# Reshaping an antibody interface with a DUF4351 protein

An aspartate near the end of a helix, ringed by antibody heavy-chain residues, was the landmark of this site on a DUF4351 domain-containing protein from Nocardia sp. BMG51109. The site continued along the adjoining loop and onto a stretch near the target's C-terminus.

Target sequence: MMTLAERLEARGREEGLAQGRAEGLAQGRAEGWAAVLIEEMTDRFGTLPDDTIQRIRSASLDQLRAWTKRVLRAQTIEEIFA

Starting antibody Fv: VH: EVQLVESGGGLVQPKGSLKLSCAASGFTFSSKSMNWVRQAPGKGLEWVARIRSLLPDSVTYYADSVKDRFTISRDDSQSMLYLQMNNLKTEDTAMYYCVRTPFDYWGQGTSVTVSS VL: DIQMTQSPASLSASVGETVTITCRASGNINKYLAWFQQKQGKSPQLLVYNAKNLADGVPSRFSGSGSGTQYSLKINSLQPEDFGSYYCQHYGKVSTTFGGGTKLEIK

Backbone model:
Amino acid sequence: MMTLAERLEARGREEGLAQGRAEGLAQGRAEGWAAVLIEEMTDRFGTLPDDTIQRIRSASLDQLRAWTKRVLRAQTIEEIFA
Amino acid sequence: EVQLVESGGGLVQPKGSLKLSCAASGFTFSSKSMNWVRQAPGKGLEWVARIRSLLPDSVTYYADSVKDRFTISRDDSQSMLYLQMNNLKTEDTAMYYCVRTPFDYWGQGTSVTVSS
Amino acid sequence: DIQMTQSPASLSASVGETVTITCRASGNINKYLAWFQQKQGKSPQLLVYNAKNLADGVPSRFSGSGSGTQYSLKINSLQPEDFGSYYCQHYGKVSTTFGGGTKLEIK
């Protein structure tokens, strides 16, 4: 039987691993969305400047989702970021 | 080697119709948005139309000068781009270029002359 | 709509000279700008994209610069093969816009 101390340590380890896994998945999804958005914008408009690429790569997942929805209908790059 | 080869140009009377073709090779055609750009004799470049890459509904865009008269289309299985030109005007006289986005490769052009 | 005003409309220069061609936009185009060279009787060829990046195979005597509404193409030490027409292009919108062109002729 595990002692109280052993159960608390196992719980702390389990919670730390779950948080690390959740953070890795969120970062991976953001990187994936950024790559897709860059590809779509490049195809629709042309090659993007480095500062535009950096802006996309540094954005949150929520921002990337909003921008990606706009790219489908945008006629200008500014409309995507508005 | 990326190649874009236009064809179908010629002499046509005003209000007539003409269909241009562009055969593409050397790249994944279905993954690229495609354009037509024209150049009137002795004049500059004018973008005419764009068709978006692979999606169930390929979205099209037109310059105001050709809207409702020209139709851009593509056949991804044959790697072909088209421009149907209806109700032609003398102002449509130009060399027509097939161009992929991001404008890094251009065809050699096909000549269209609209004259009585 | 963004209008592109290119200057000069024509330019005469000798081999070995340095020339600068300018392109002015009616609003901020955020470096979404390309330069093309068109030799007599040929189709245009991409020289510069993103205002300053040379396309593959373009000699280093070509350079692009600018930001906001003003952009320039500089050609150092002109060579015989550099004569022809030059066009800027704004590609920050789907209905892309070209400048009026600059014809570079040998003096």

HC and LC mark the antibody's heavy and light chains, each numbered sequentially, and residues without a chain label belong to the target. All structures and effects on binding were computed rather than measured. Each design was made from, and compared with, the best one so far, called the current lead.

In the starting model, the HC faced target D43 and R44, while the LC covered much of the stretch from F45 to T52 and from Q75 to E78.

## Design 1: LC Y32F

Following LC Y32F, predicted binding was enhanced. The CDR-L1 tyrosine had rested against target P49, T52 and I77 and hydrogen-bonded to T52. Phenylalanine gave up that bond, kept the packing and also reached L48. This largely nonpolar patch probably suited a ring with no hydroxyl to bury. The design became the current lead.

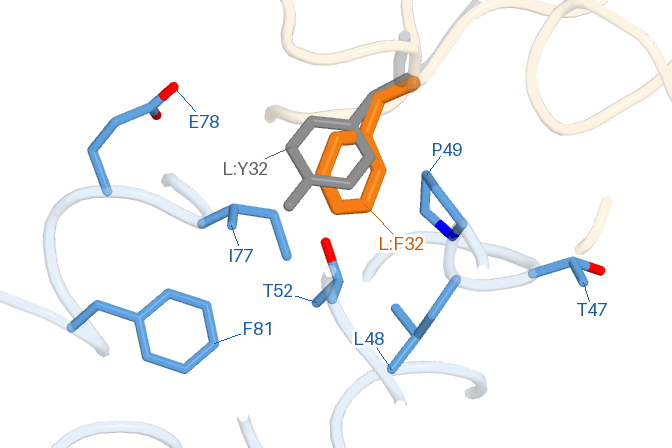
LC Y32F is shown near target L48, P49, T52 and I77, with the old side chain gray, the new one orange and target residues blue. In every panel, a dashed line is a polar contact in that particular model; the text goes by what most predictions agree on, which may be fewer bonds.

## Design 2: HC S53Y

With HC S53Y, the complex was predicted to be far less stable. The CDR-H2 serine had hydrogen-bonded to target D43, whereas the variant could not be placed reliably on the target. A rigid aromatic ring may have been hard to fit there. Serine stayed.

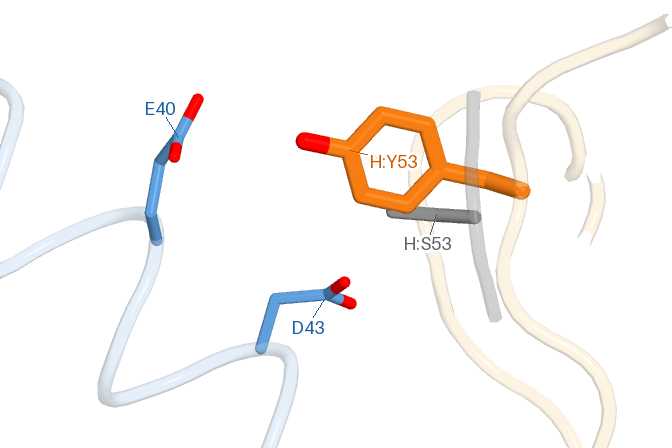
HC S53Y is overlaid on the earlier pose beside target E40 and D43.

## Design 3: LC G92N

The LC G92N variant was a far worse predicted binder than the current lead. The CDR-L3 glycine had formed a backbone-to-backbone hydrogen bond with target I77, and no dependable binding arrangement emerged with asparagine. Glycine allows close approach and unusual backbone angles, either of which may have mattered. It was retained.

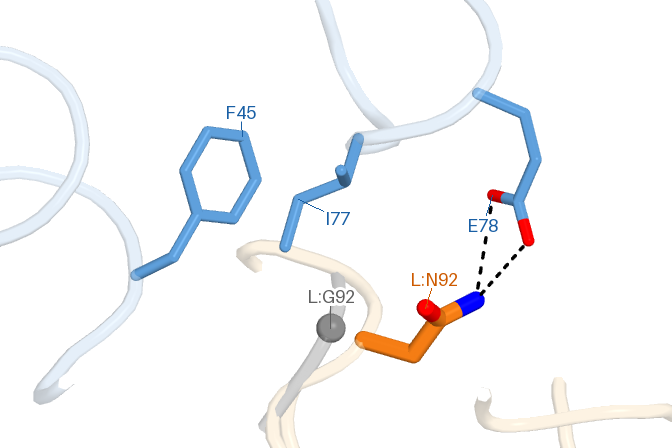
LC G92N is shown with target F45, I77 and E78.

## Design 4: HC R52Q/LC V94I

The main point about HC R52Q/LC V94I was that it left predicted binding about the same. In CDR-H2, glutamine still lay against target R44, removing a close pairing of positive charges but also a hydrogen bond to the L72 backbone. In CDR-L3, isoleucine kept valine's contacts with F45 and Q75, including the backbone bond to Q75, and added R44. Gains and losses may have cancelled, and neither mutation was kept.

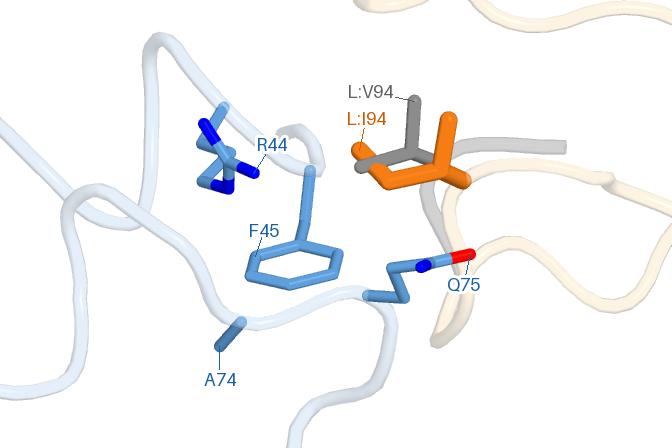
LC V94I is shown with target R44, F45, A74 and Q75.

## Design 5: HC P102Y

HC P102Y appeared to impair modelled binding severely. The CDR-H3 proline had sat against target G46, and the variant's placement was uncertain. Because glycine lacks a side chain, the target backbone probably came too close to leave room for tyrosine. Proline's hold on the loop shape may also have counted, and it stayed.

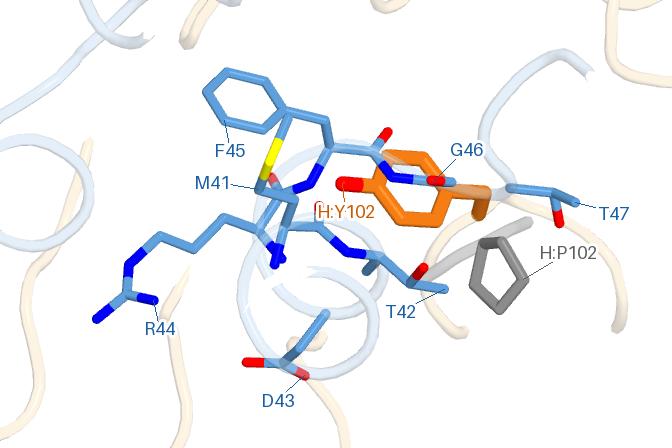
HC P102Y is overlaid on the earlier pose near target F45, G46 and T47.

## Design 6: HC R52Y/LC Y49H

Following HC R52Y/LC Y49H, predicted binding was greatly enhanced. HC Y52 lay against target R44 without arginine's like charge, though the bond to L72 was lost. In the framework, LC H49 kept its predecessor's contact with T47 and added a hydrogen bond to it. Nearby, HC P102 reached T47, while LC N50 bonded to T47 and touched L48.

Charge relief and a closer fit around T47 were both plausible causes, but neither mutation was tried alone, and removing the same charge in design 4 had brought no net gain. Both mutations entered the current lead.

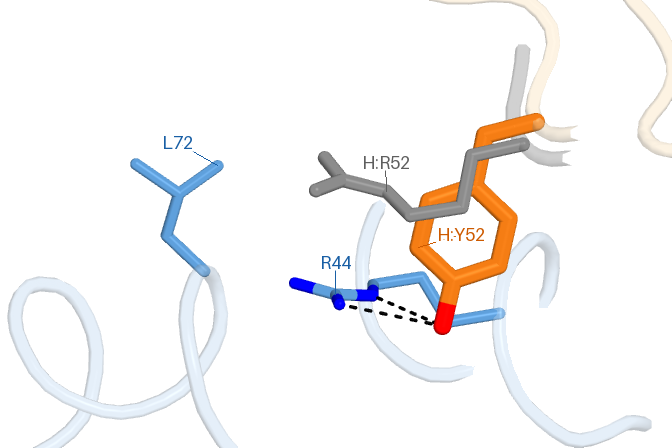
HC R52Y is shown with target R44 and L72.

## Design 7: LC N50S

Once the antibody acquired LC N50S, the modelled complex was more stable. The CDR-L2 asparagine had contacted target T47, L48 and P49, bonding to the T47 side chain and L48 backbone. Serine bonded to the T47 backbone and still touched P49. LC H49 and LC Y91 lost bonds to the T47 side chain, and HC P102 lost contact with it.

These sparser contacts did not readily explain the gain, although a smaller polar residue may have fitted the loop with less strain. The mutation joined the current lead.

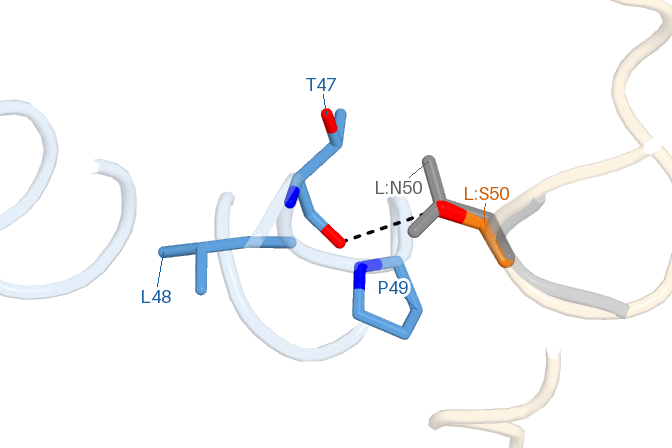
LC N50S is shown with target T47, L48 and P49.

## Design 8: HC S33R/LC N30G

Against this target, HC S33R/LC N30G was predicted to bind far worse than the current lead. HC S33 in CDR-H1 had hydrogen-bonded to the side chain and backbone of target D43, and LC N30 in CDR-L1 to E78. The variant gave no trustworthy pose and was dropped. Arginine may have crowded D43 despite its complementary charge, but the glycine's share of the loss was unknown.

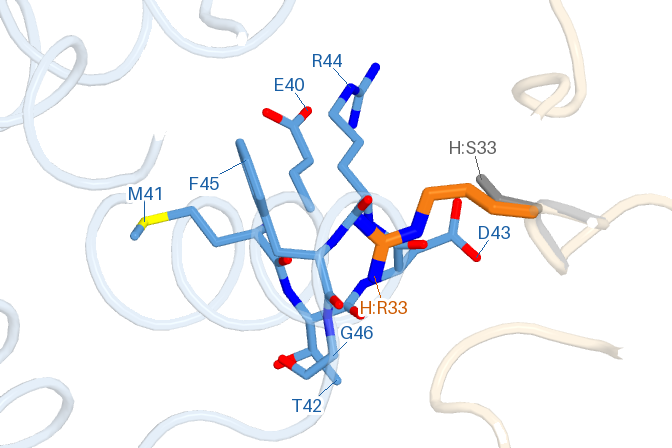
HC S33R is overlaid on the earlier pose near target T42, D43 and R44.

## Design 9: LC F32P

The thing to know about LC F32P was that it sharply weakened the predicted interaction. Phenylalanine had spanned target L48, P49, T52 and I77, but proline reached only I77, and HC Y61 also lost contact with Q75. Proline probably left the nonpolar patch uncovered and may have distorted CDR-L1. Phenylalanine stayed.

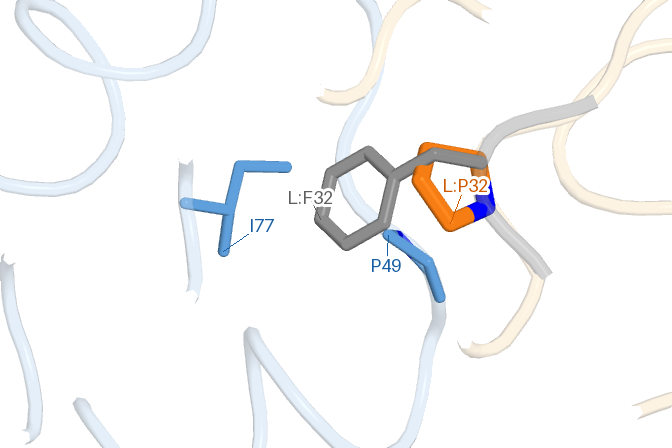
LC F32P is shown near target P49 and I77, with the old antibody overlaid on the new pose.

## Design 10: LC H49P/LC S50R

LC H49P/LC S50R appeared to impair predicted binding badly. Histidine had touched target T47, while serine had bonded to its backbone and touched P49. No reliable complex emerged with the replacements. Proline could have disturbed the backbone leading into CDR-L2, or arginine could have been too long for the space. The pair was discarded.

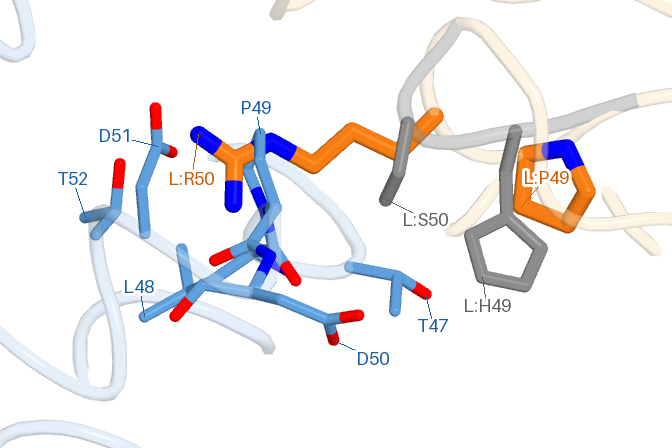
LC H49P/LC S50R is overlaid on the earlier pose beside target T47 through T52.

## Design 11: LC N28S

Following LC N28S, predicted binding was essentially unaltered. Asparagine and serine each only grazed target E78, so this CDR-L1 position probably lay too far out for the swap to matter. The current lead stood.

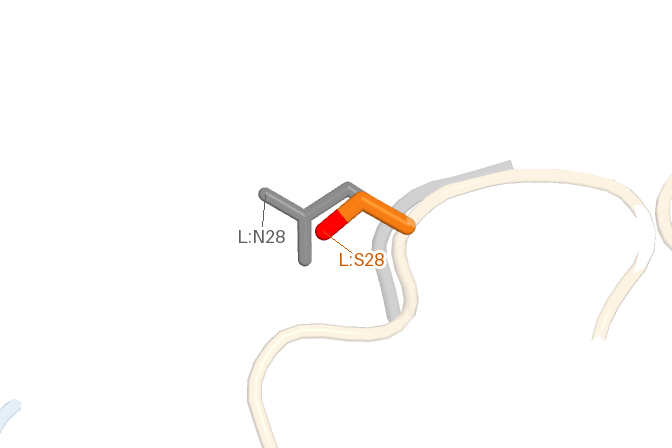
LC N28S is shown with no target residue close enough to draw.

## Design 12: HC K32S/HC S33G

With HC K32S/HC S33G, the complex was expected to be far less stable. The CDR-H1 lysine had only brushed target D43, and its replacement made no consistent contact. Glycine at HC 33 lost serine's hydrogen bonds to D43, and HC S53 and HC T101 let go of that aspartate too. A new bond from HC Y52 to the R44 backbone did not compensate. The collapse around D43 was the likely cause, though the mutations were not separated. Neither was kept.

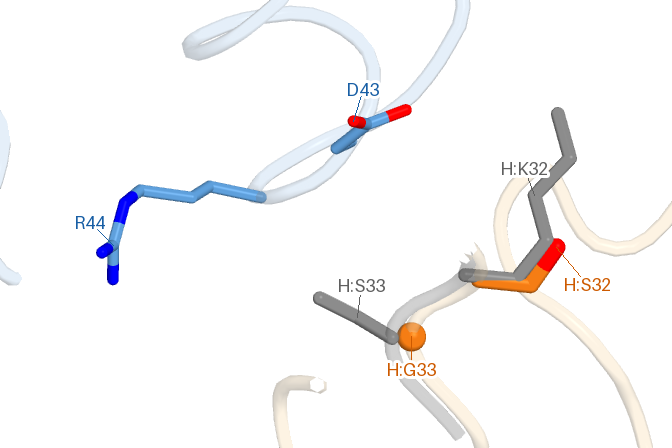
HC K32S/HC S33G is shown with target D43 and R44.

## Design 13: LC Y91F

The LC Y91F variant was a worse predicted binder than the current lead. The CDR-L3 ring still lay against target G46 and T47 but no longer bonded to the T47 backbone. The bond from LC N30 to E78 and a salt bridge from LC K31 to D51 also disappeared. Unlike the hydroxyl at LC 32, this one seemed to help position the chain, and it was retained.

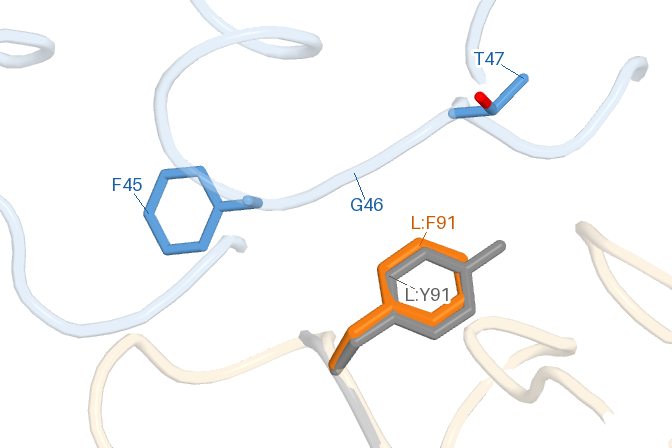
LC Y91F is shown with target F45, G46 and T47.

## Design 14: LC Y91M

The key fact about LC Y91M was that it greatly weakened the modelled interaction. Methionine only skimmed target F45 and G46, losing both tyrosine's packing and its bond to T47. Set beside the milder loss with phenylalanine, this suggested that ring and hydroxyl each contributed. Tyrosine stayed.

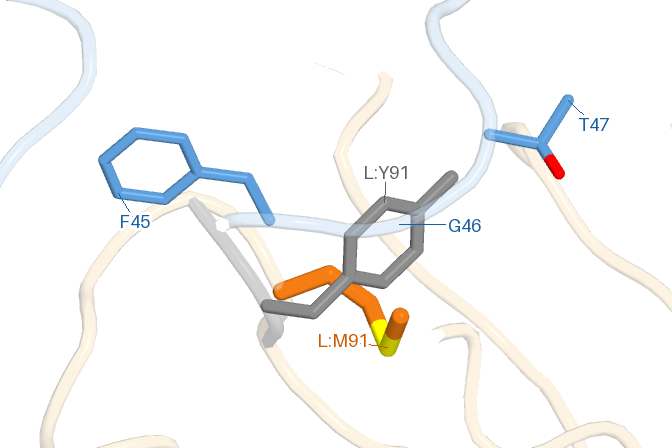
LC Y91M is shown beside target F45, G46 and T47.

## Design 15: HC Y52E/LC F32W

HC Y52E/LC F32W appeared to impair computed binding heavily. Glutamate replaced tyrosine's packing on target R44 with a salt bridge. Tryptophan kept phenylalanine's contacts, reached M41 and F45 and bonded to T52. HC Y61 also bonded to R44, and HC T101 touched F45.

However, HC S33 lost its hydrogen bonds to D43, and positively charged HC R50 came close to R44. One or both mutations may have shifted the antibody, gaining local contacts at the expense of more valuable ones. The pair was dropped.

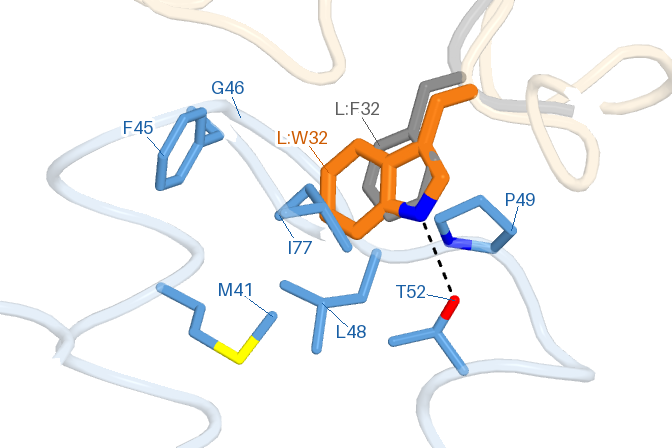
LC F32W is shown with target M41, F45, L48, P49, T52 and I77.

## Design 16: HC S53R

Following HC S53R, predicted binding was about the same. Arginine replaced serine's hydrogen bond with salt bridges to target E40 and D43 and leaned on D43, while HC S33 lost its bond to the D43 backbone. Flexibility may have let arginine fit where tyrosine had not, with the cost of ordering it offsetting the new attraction. Serine remained.

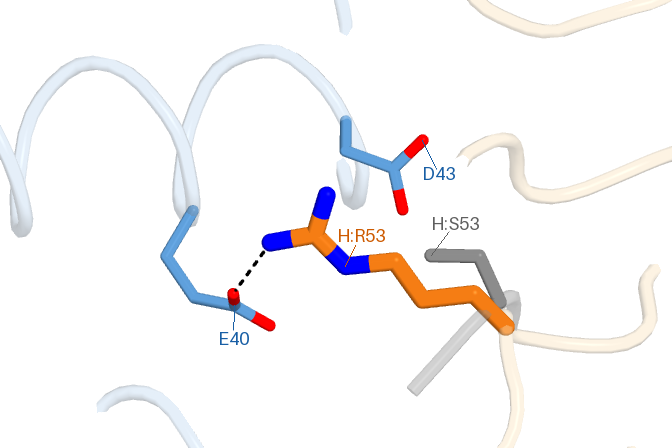
HC S53R is shown with target E40 and D43.

## Design 17: LC N30L

With LC N30L, the modelled complex was about as stable as before. Leucine traded asparagine's hydrogen bond to target E78 for packing against the same residue, suggesting that the bond was replaceable. The mutation was not carried forward.

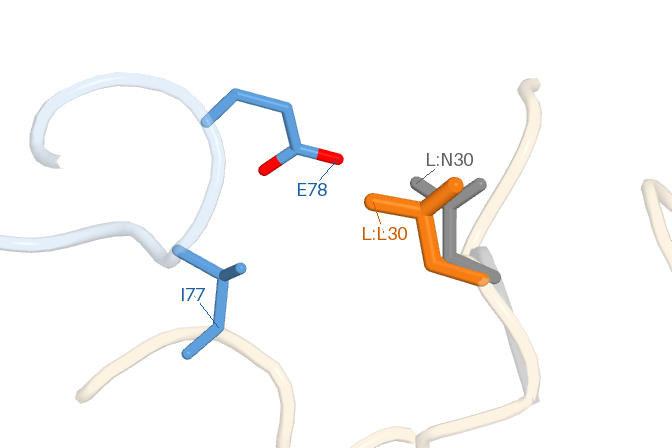
LC N30L is shown with target I77 and E78.

## Design 18: HC S33T/HC Y52L

The HC S33T/HC Y52L variant was predicted to bind about as well as the current lead. Threonine, which also carries a hydroxyl, preserved serine's bonds to target D43, although HC T101 lost contact there. Leucine lay against R44 as tyrosine had, suggesting that a ring was not essential at HC 52. Neither was adopted.

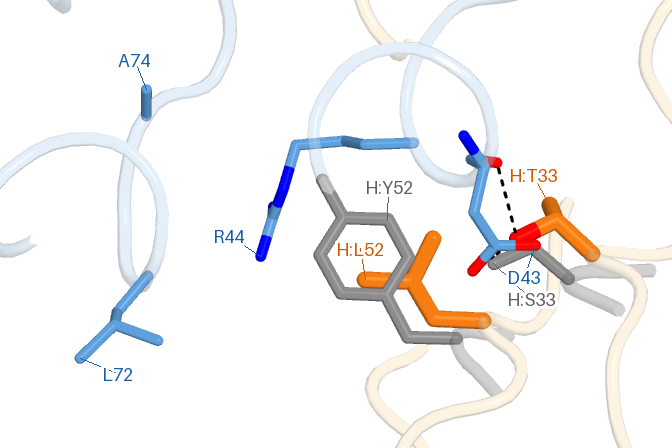
HC S33T/HC Y52L is shown with target D43, R44, L72 and A74.

## The final design

The best was design 7, carrying HC R52Y/LC Y32F/LC Y49H/LC N50S. It was predicted to bind far better than the starting antibody, with a confidently modelled interface.

Final sequence: VH: EVQLVESGGGLVQPKGSLKLSCAASGFTFSSKSMNWVRQAPGKGLEWVARIYSLLPDSVTYYADSVKDRFTISRDDSQSMLYLQMNNLKTEDTAMYYCVRTPFDYWGQGTSVTVSS VL: DIQMTQSPASLSASVGETVTITCRASGNINKFLAWFQQKQGKSPQLLVHSAKNLADGVPSRFSGSGSGTQYSLKINSLQPEDFGSYYCQHYGKVSTTFGGGTKLEIK

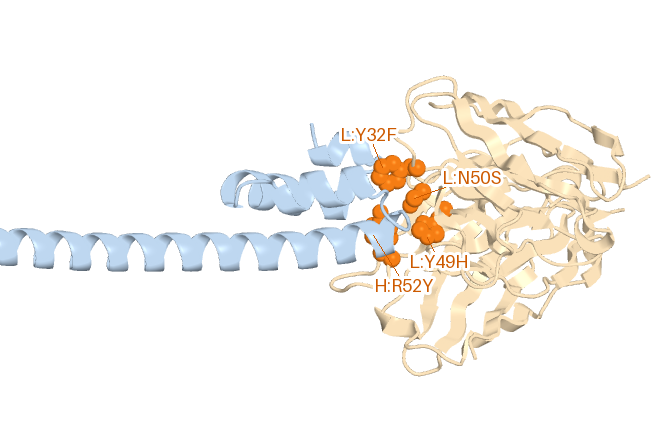
The whole final complex is shown with the target pale blue, the antibody pale orange and side chains that differ from the start as orange spheres.

## What the predictions favored

On the HC, the predictions favored a small hydroxyl residue at position 33 to hold target D43, supported by serine or arginine at HC 53. Opposite R44, the best-faring designs had uncharged tyrosine or leucine at HC 52, although that position only ever changed alongside another. Compact HC P102 suited the approach to G46.

On the LC, they favored phenylalanine at position 32 over target L48, P49, T52 and I77, and glycine at LC 92 against the I77 backbone. Tyrosine at LC 91 and serine at LC 50 engaged the T47 backbone, with LC H49 alongside. LC 28 and LC 30 tolerated the single mutations tried.

The changes to avoid were tyrosine at HC 53 or HC 102, asparagine at LC 92, proline at LC 32, and loss of the ring or hydroxyl at LC 91. Pairs that removed the HC 33 hydroxyl fared poorly, as did LC H49P/LC S50R. Even new salt bridges and wider packing came with weaker predicted binding when HC 33 lost its hold on D43.